Student: Which surface of the target does this binder cover?

Tutor: A largely hydrophobic stretch of helices, plus the adjoining strand edge, on an aminohydrolase from Lactobacillus plantarum JDM1. The structures and binding effects we discuss, however plausible, are computed rather than measured.

Student: Here is the target: MNDQELTTWMTAIRHRLHQQPELALHEIHTTALIKQTLTQLGIRILPYSGETGVVAEIGHGEPTIALRTDIDALPLQEKSGLAYASKVNGRMHACGHDFHTAALLGGARLLKAHEADLTGTVRLIFQPGEVVPS

And the starting 86-residue minibinder: MTREERRKKAKKQVKIIIKVMKRLKKAAIKLLKEDDDYDEDDARAFVAMMFMKIELTVEAEDYDEDDEEAREDAEEFMEMMKKEMA

Predicted starting complex, target first:
Amino acid sequence: MNDQELTTWMTAIRHRLHQQPELALHEIHTTALIKQTLTQLGIRILPYSGETGVVAEIGHGEPTIALRTDIDALPLQEKSGLAYASKVNGRMHACGHDFHTAALLGGARLLKAHEADLTGTVRLIFQPGEVVPS
Amino acid sequence: MTREERRKKAKKQVKIIIKVMKRLKKAAIKLLKEDDDYDEDDARAFVAMMFMKIELTVEAEDYDEDDEEAREDAEEFMEMMKKEMA
Repeated sequence: MNDQELTTWMTAIRHRLHQQPELALHEIHTTALIKQTLTQLGIRILPYSGETGVVAEIGHGEPTIALRTDIDALPLQEKSGLAYASKVNGRMHACGHDFHTAALLGGARLLKAHEADLTGTVRLIFQPGEVVPS
Repeated sequence: MTREERRKKAKKQVKIIIKVMKRLKKAAIKLLKEDDDYDEDDARAFVAMMFMKIELTVEAEDYDEDDEEAREDAEEFMEMMKKEMA
């Protein structure tokens, strides 16, 4: 896989996430997309008690290096003219978590390809957001 | 496993992760330039900020979750990664 293929792949994921932004603790479709993508890459998904969010691992044994990103969007109306703009009124990935999630998935793809070289486990944490109390 | 042995093995793994992440950095910059019309400098800055937000922890069966040495090692490795991705 060359760099353009990786960029194209990440872009498609980013667009899907950006078009369907989901608020903290309600990231159902975001979670499903992440799980589907990791499964297609052959990356094992760990049992996780939360309704949204994903924990996955690449490699085996100790030590474990964990890498984490947030997956939630914000309650903001997108006013951009982007072709992939949010399709959900009043919700937008204004903090760039769609890009961060696509990038961590890109990292997962590359790490999986180098799995035999790892000297332990890499844990990937796609963290659901935290509800801000009012 | 001693702290020194654990640290050495984890550091080797972080170096492998960094090698992979350098390739990710290039692809992510290209994404922003193509998708968001960022110029090179803006794309690089945005990707560098993304890597500054990555949280890294080190875990092993043979130390306590409250292990201060594990936290110190994780902080060192996170700074290593951030330096390489800047």

Tutor: Each variant is built on and compared with the template, our best design so far. Mutated residues are always the binder's, and the partners they touch are the target's.

Student: K26 grazes D3, and V58 rests against I65. Tighter or looser predicted binding after K26→E and V58→N?

Tutor: Neither, really, so the template stays. N58 still meets I65, suggesting that this strand position tolerates a small polar side chain.

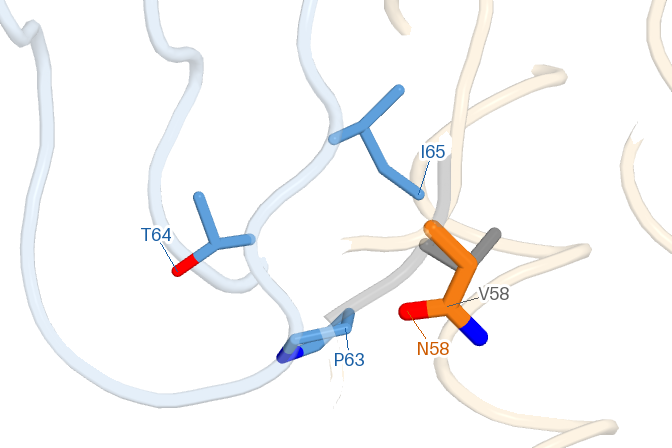
V58→N near target P63, T64 and I65, with the old side chain gray, the new one orange and target residues blue. In every panel, a dashed line is a polar contact in that particular model; the text counts only contacts that most of the models share.

Student: R6 brushes P63, and F46 touches F99. R23 forms a salt bridge with D3, hydrogen-bonds to M1's backbone and touches L110. Might the R6→W, R23→N, F46→I variant be expected to bind more poorly?

Tutor: No; binding should be similar. N23 loses both polar links and I46 hardly reaches F99, but W6 settles against P63, perhaps compensating.

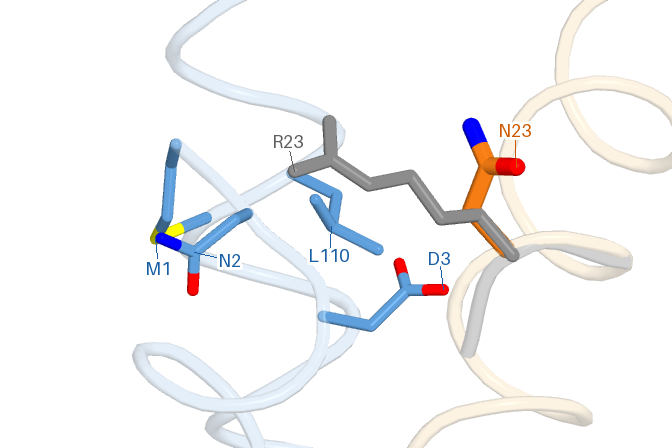
R23→N beside target M1, N2, D3 and L110.

Student: On the binder's first helix, R23 pairs with D3, K30 hydrogen-bonds to Q4, and E34 skims Q4 and T7. Is R23→K with K30→L and E34→Q predicted to improve on the template?

Tutor: No, roughly equal. Q34 takes over the bond to Q4. The D3 salt bridge disappears again, so it appears dispensable.

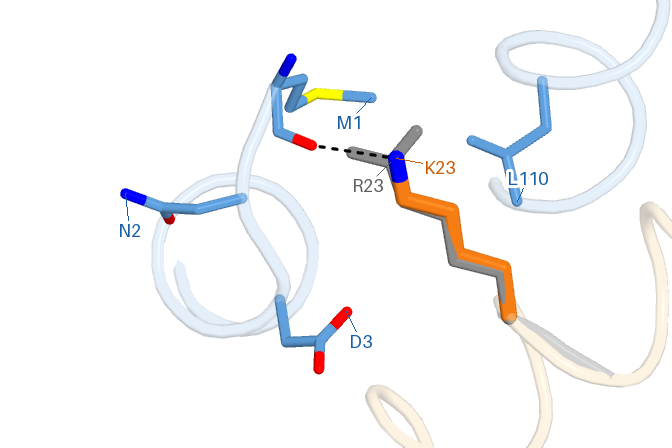
R23→K beside target M1, N2, D3 and L110.

Student: A10 touches P63, K30 meets Q4 and T7, and E55 holds R68 through a backbone hydrogen bond and a salt bridge. Say we engineer in A10→Q, K30→E and E55→Y. Gain, loss, or no real change?

Tutor: No real change is predicted. Y55 loses both links to R68, but binder E34 picks up target R14 and H15, possibly offsetting that.

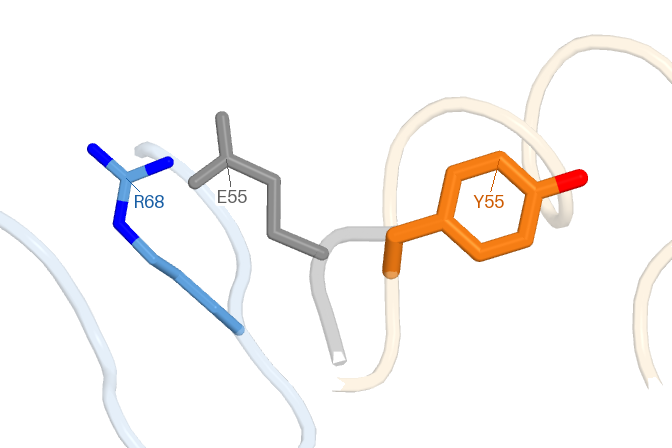
E55→Y next to target R68.

Student: L24 lies against M10, A103, G106 and G107; D35 bonds to R14, H15 and Y84; K53 grazes R68 and H100. Would L24→Y, D35→L and K53→Y make a stronger or weaker candidate?

Tutor: Far weaker, by prediction. Y24 keeps only M10, and L35 forfeits the polar network. Tyrosine may fit poorly against the target helix, though either loss could be responsible.

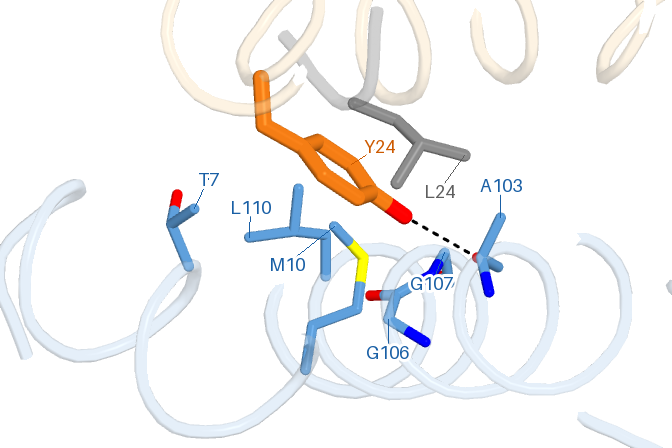
L24→Y among target T7, M10, A103, G106, G107 and L110.

Student: L24 occupies that same patch, while E61, in a loop, sits against the like-charged E62. Tighter or looser after L24→M and E61→K?

Tutor: Tighter, as modelled, and this becomes the template. M24 retains M10, A103 and G107, while K61 scarcely meets E62. Relief of charge repulsion may help, as may methionine's flexibility; their shares are unknown.

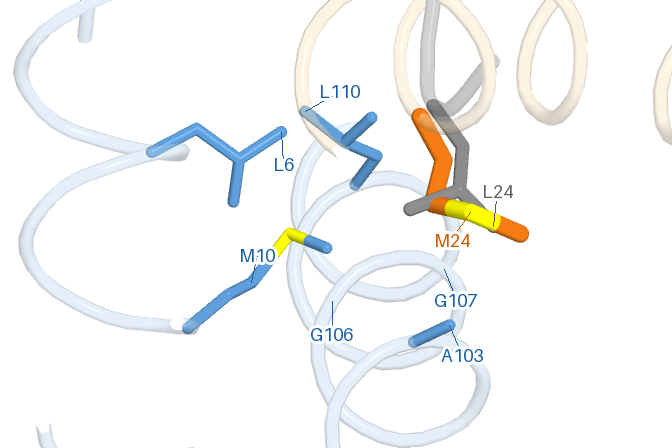
L24→M among target L6, M10, A103, G106, G107 and L110.

Student: A28 touches F99, and L31 nestles among M10, T11 and F99. Might A28→S with L31→I be expected to bind more poorly?

Tutor: No; binding should be similar. Both retain F99, and I31 trades T11 for T7. Keeping position 28 small and 31 aliphatic probably preserves the fit.

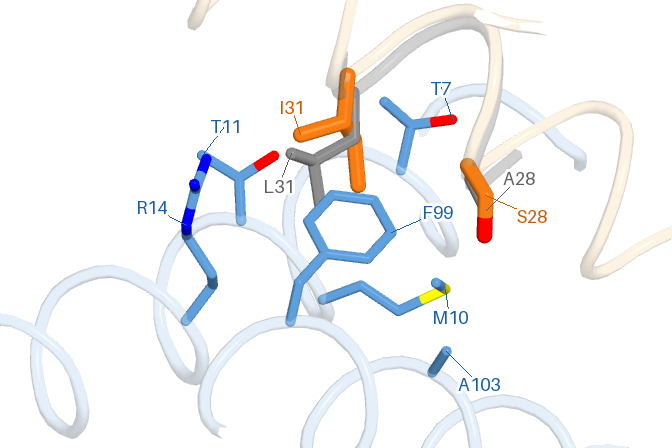
L31→I and A28→S with target T7, M10, T11, R14, F99 and A103.

Student: Binder M1 only brushes E62, whereas L31 fills that niche beside F99. Is M1→Y with L31→N predicted to be an improvement?

Tutor: No, a step backward. Y1 finds no lasting partner. N31 hydrogen-bonds to T11 and R14 but abandons M10 and F99, and those bonds apparently cannot replace hydrophobic burial.

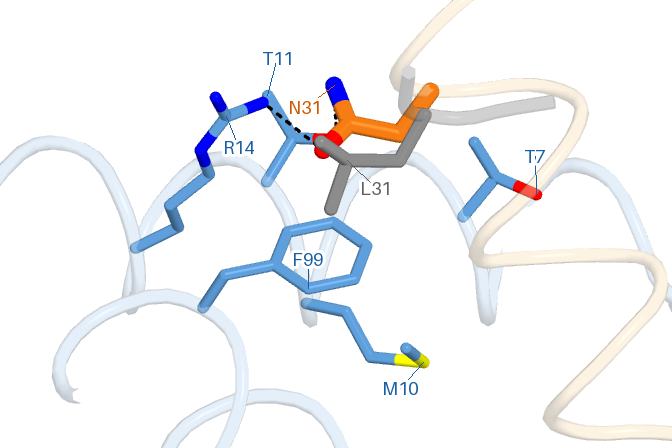
L31→N with target T7, M10, T11, R14 and F99.

Student: M24 and L31 share M10, D36 bonds to R14 and Y84, and I54 touches L67. Say we introduce M24→I, L31→I, D36→E and I54→P. Gain, loss, or no real change?

Tutor: No real change is expected. I24 adds L6, G106 and L110, E36 keeps both bonds, and P54 leaves L67. The gains and losses may cancel.

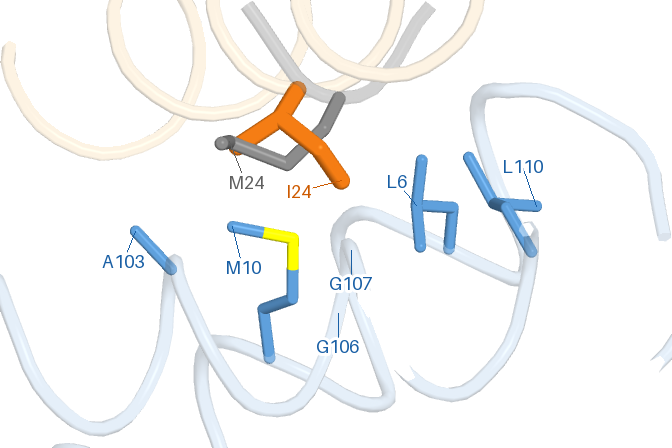
M24→I among target L6, M10, A103, G106, G107 and L110.

Student: K9 hydrogen-bonds to E62's backbone, and M50, on the second helix, contacts F99, H100 and A103. Would K9→T with M50→W be a stronger or weaker candidate?

Tutor: Weaker, the predictions suggest. T9 loses that bond, W50 exchanges F99 for L104, and binder V47 also leaves F99. The bulky ring may disturb packing there, though its effect isn't isolated.

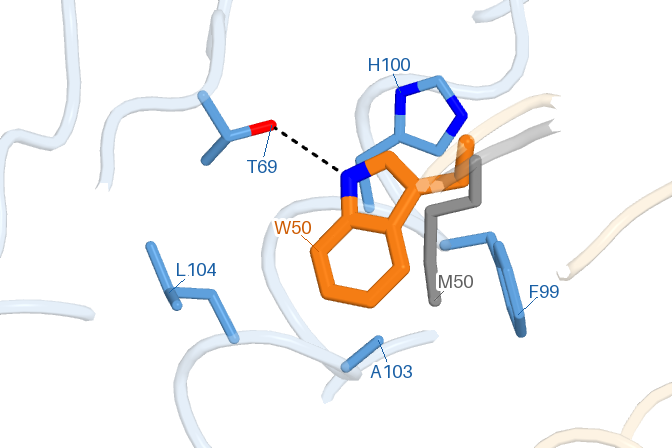
M50→W near target T69, F99, H100, A103 and L104.

Student: K9 also leans on P63 and T119, and R23 pairs with D3. Tighter or looser after K9→E and R23→K?

Tutor: Neither, by prediction. E9 largely disengages, and K23 loses the salt bridge. Such tolerance at position 9 makes tryptophan the likelier cause of the previous setback.

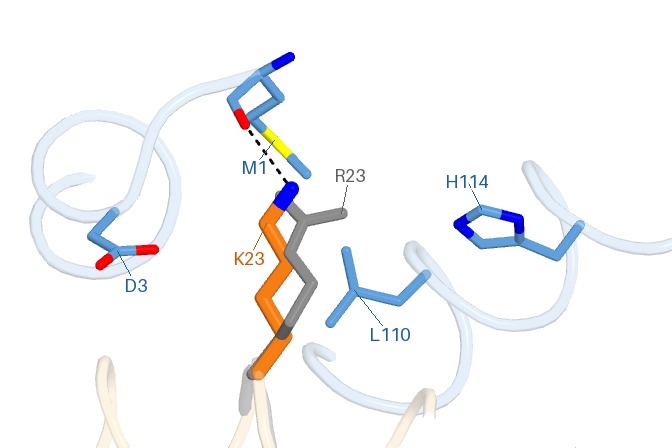
R23→K beside target M1, D3, L110 and H114.

Student: M24 meets M10, A103 and G107, L31 adjoins F99, and L56, on the strand, covers I65 and L67. Might M24→F, L31→I and L56→V be expected to weaken binding?

Tutor: Yes, much poorer binding is expected. The shorter V56 hardly reaches its partners. F24 keeps its contacts and adds L110, so contacts alone don't implicate it, yet both variants with a ring here fare badly.

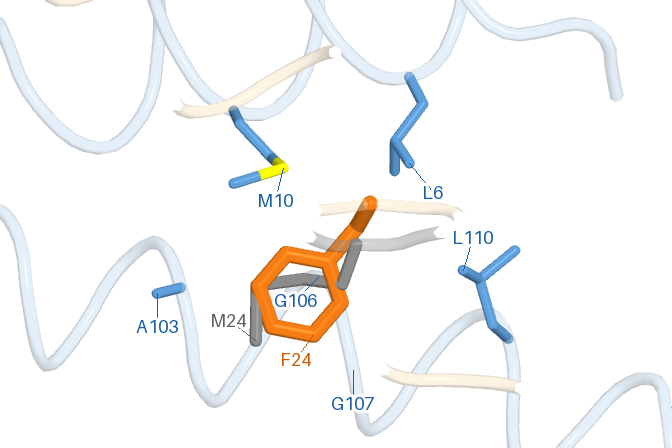
M24→F among target L6, M10, A103, G106, G107 and L110.

Student: Q13 hydrogen-bonds to the backbone of T119, G120 and T121, I54 touches L67, and E55 pairs with R68. Is Q13→N with I54→M and E55→G predicted to improve on the template?

Tutor: Yes, an improvement, and all three carry forward. N13 still bonds to T119 and T121, M54 retains L67, and G55 keeps only the backbone bond to R68. Binder V20 gains target H114, but the contacts don't clearly explain the benefit.

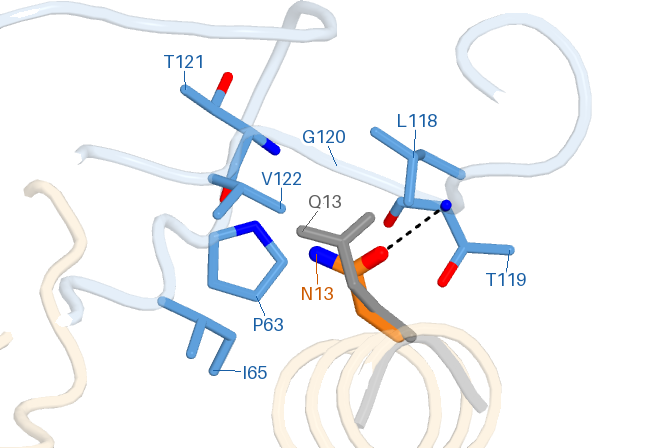
Q13→N with target P63, I65, L118, T119, G120, T121 and V122.

Student: M24 and L31 flank M10, L56 covers I65 and L67, and T57 pairs backbones with A66. Say we make M24→L, L31→M, L56→V and T57→S. Gain, loss, or no real change?

Tutor: A predicted loss. L24 and M31 still make hydrophobic contacts and S57 keeps the pairing, but V56 again falls short. That makes valine a plausible cause, though it never appears alone.

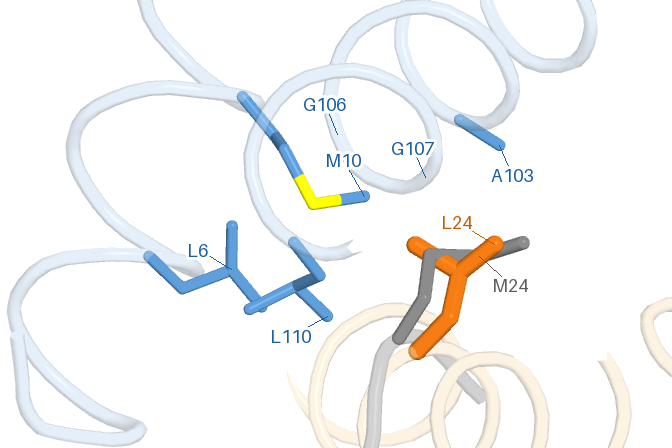
M24→L among target L6, M10, A103, G106, G107 and L110.

Student: A10 rests on P63, and L31 on target M10, T11 and F99. Would A10→M with L31→Y be a stronger or weaker candidate?

Tutor: Much weaker, as computed. The new methionine keeps P63. Y31 bonds to R14 and H15 but leaves target M10, while binder D35 loses its salt bridge to R14. Tyrosine probably intrudes on that polar network.

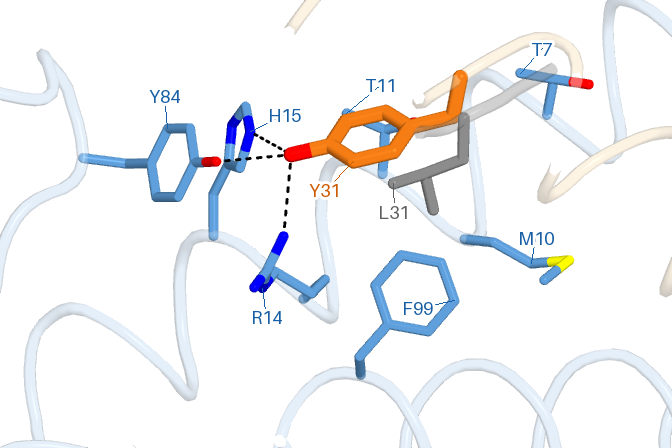
L31→Y with target T7, M10, T11, R14, H15, Y84 and F99.

Student: M21 touches G107, K26 grazes D3, K53 skims R68 and H100, and T57 pairs with A66. Tighter or looser after M21→F, K26→R, K53→E and T57→S?

Tutor: Tighter, by prediction, giving a new template. F21 spans L67, L104, G107 and L111, and R26 forms a salt bridge with D3. E53 and S57 add no contacts. Filling a leucine-lined hollow plausibly helps, but no mutation can take sole credit.

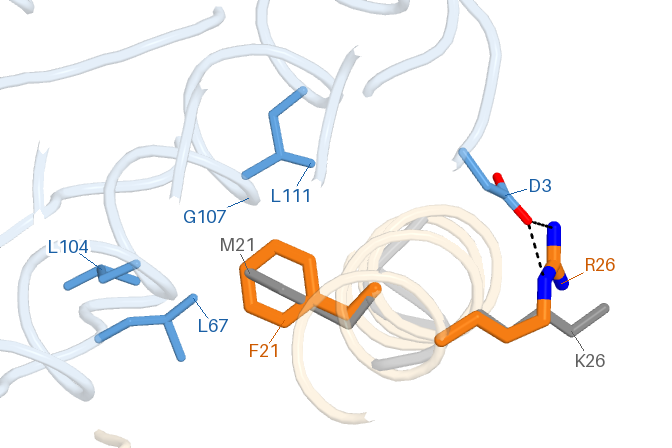
M21→F and K26→R with target D3, L67, L104, G107 and L111.

Student: D35 bonds to R14 and H15, Y38 has no stable partner, G55 pairs with R68, and A60 brushes E62. Might the D35→S, Y38→K, G55→Q, A60→T variant be expected to bind more poorly?

Tutor: No; binding should be similar. S35 keeps H15 but loses the salt bridge, and K38 stays unengaged. New hydrogen bonds from Q55 to R68 and T60 to E62 may compensate.

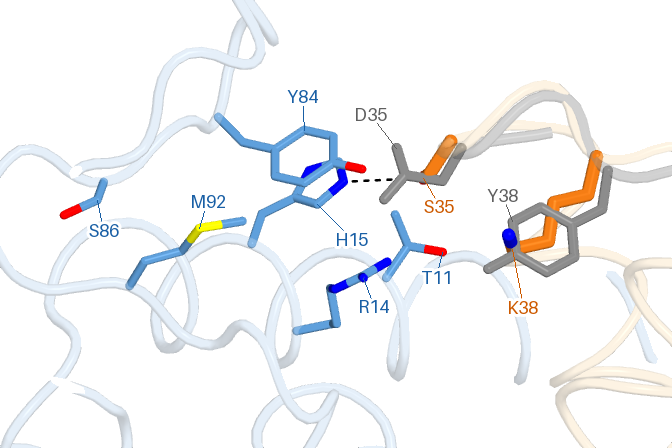
D35→S and Y38→K with target T11, R14, H15, Y84, S86 and M92.

Student: R26 pairs with D3, and A28 sits against F99. Is R26→K with A28→F predicted to be an improvement?

Tutor: No, a large step backward. K26 preserves the salt bridge. F28 reaches M10, F99 and A103, but binder F21 loses L104 and binder M24 loses G107. The ring may wedge the helices apart.

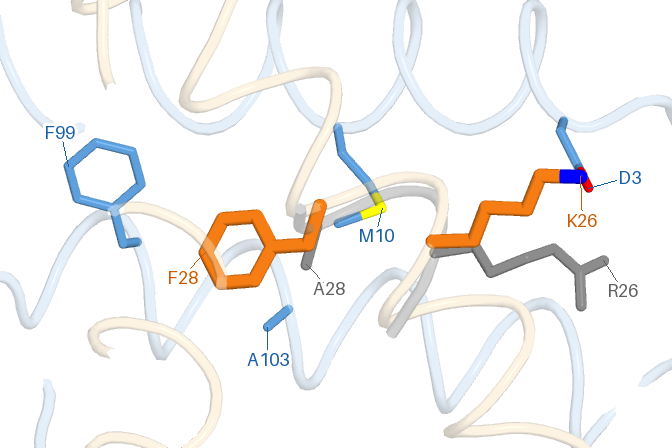
A28→F and R26→K with target D3, M10, F99 and A103.

Student: Which design comes out best overall?

Tutor: The template carrying Q13→N, M21→F, L24→M, K26→R, K53→E, I54→M, E55→G, T57→S and E61→K. It is predicted to bind far better than the start, with a confidently modelled interface.

Its sequence is: MTREERRKKAKKNVKIIIKVFKRMKRAAIKLLKEDDDYDEDDARAFVAMMFMEMGLSVEAKDYDEDDEEAREDAEEFMEMMKKEMA

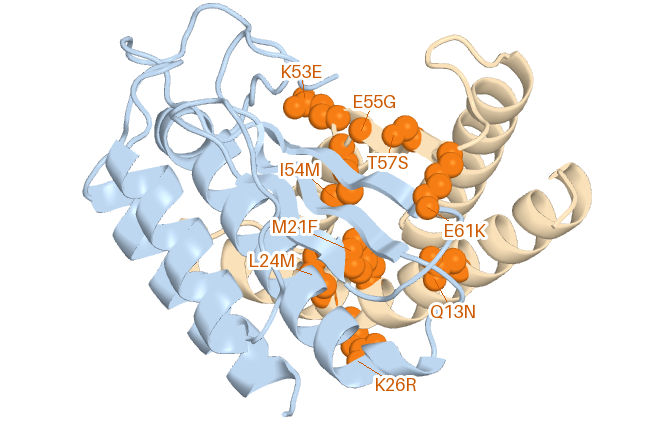
The final complex, with the target pale blue, the binder pale orange and side chains that differ from the start as orange spheres.

Student: So what does this target want from a binder?

Tutor: The predictions favor a closely fitted hydrophobic helix face beside a strand paired with target T64, A66 and R68. Because mutations come in groups, individual preferences are inferences. On the binder's helix, they point to phenylalanine at 21 for the target's leucines, methionine or an aliphatic residue at 24, something small at 28, and leucine or isoleucine at 31 beside target M10 and F99. Elsewhere, they favor methionine at 50 and leucine's full reach at 56.

Around that core, the best design has an amide at 13 for the backbone around target T119, acids at 35 and 36 for target R14, arginine at 26 for target D3, and no acid at 61 beside target E62. Individual salt bridges often seem expendable. The predictions disfavor rings at 24, 28, 31 and 50, a polar residue at 31, and a shorter one at 56. Extra bulk appears useful only where the target leaves room for it.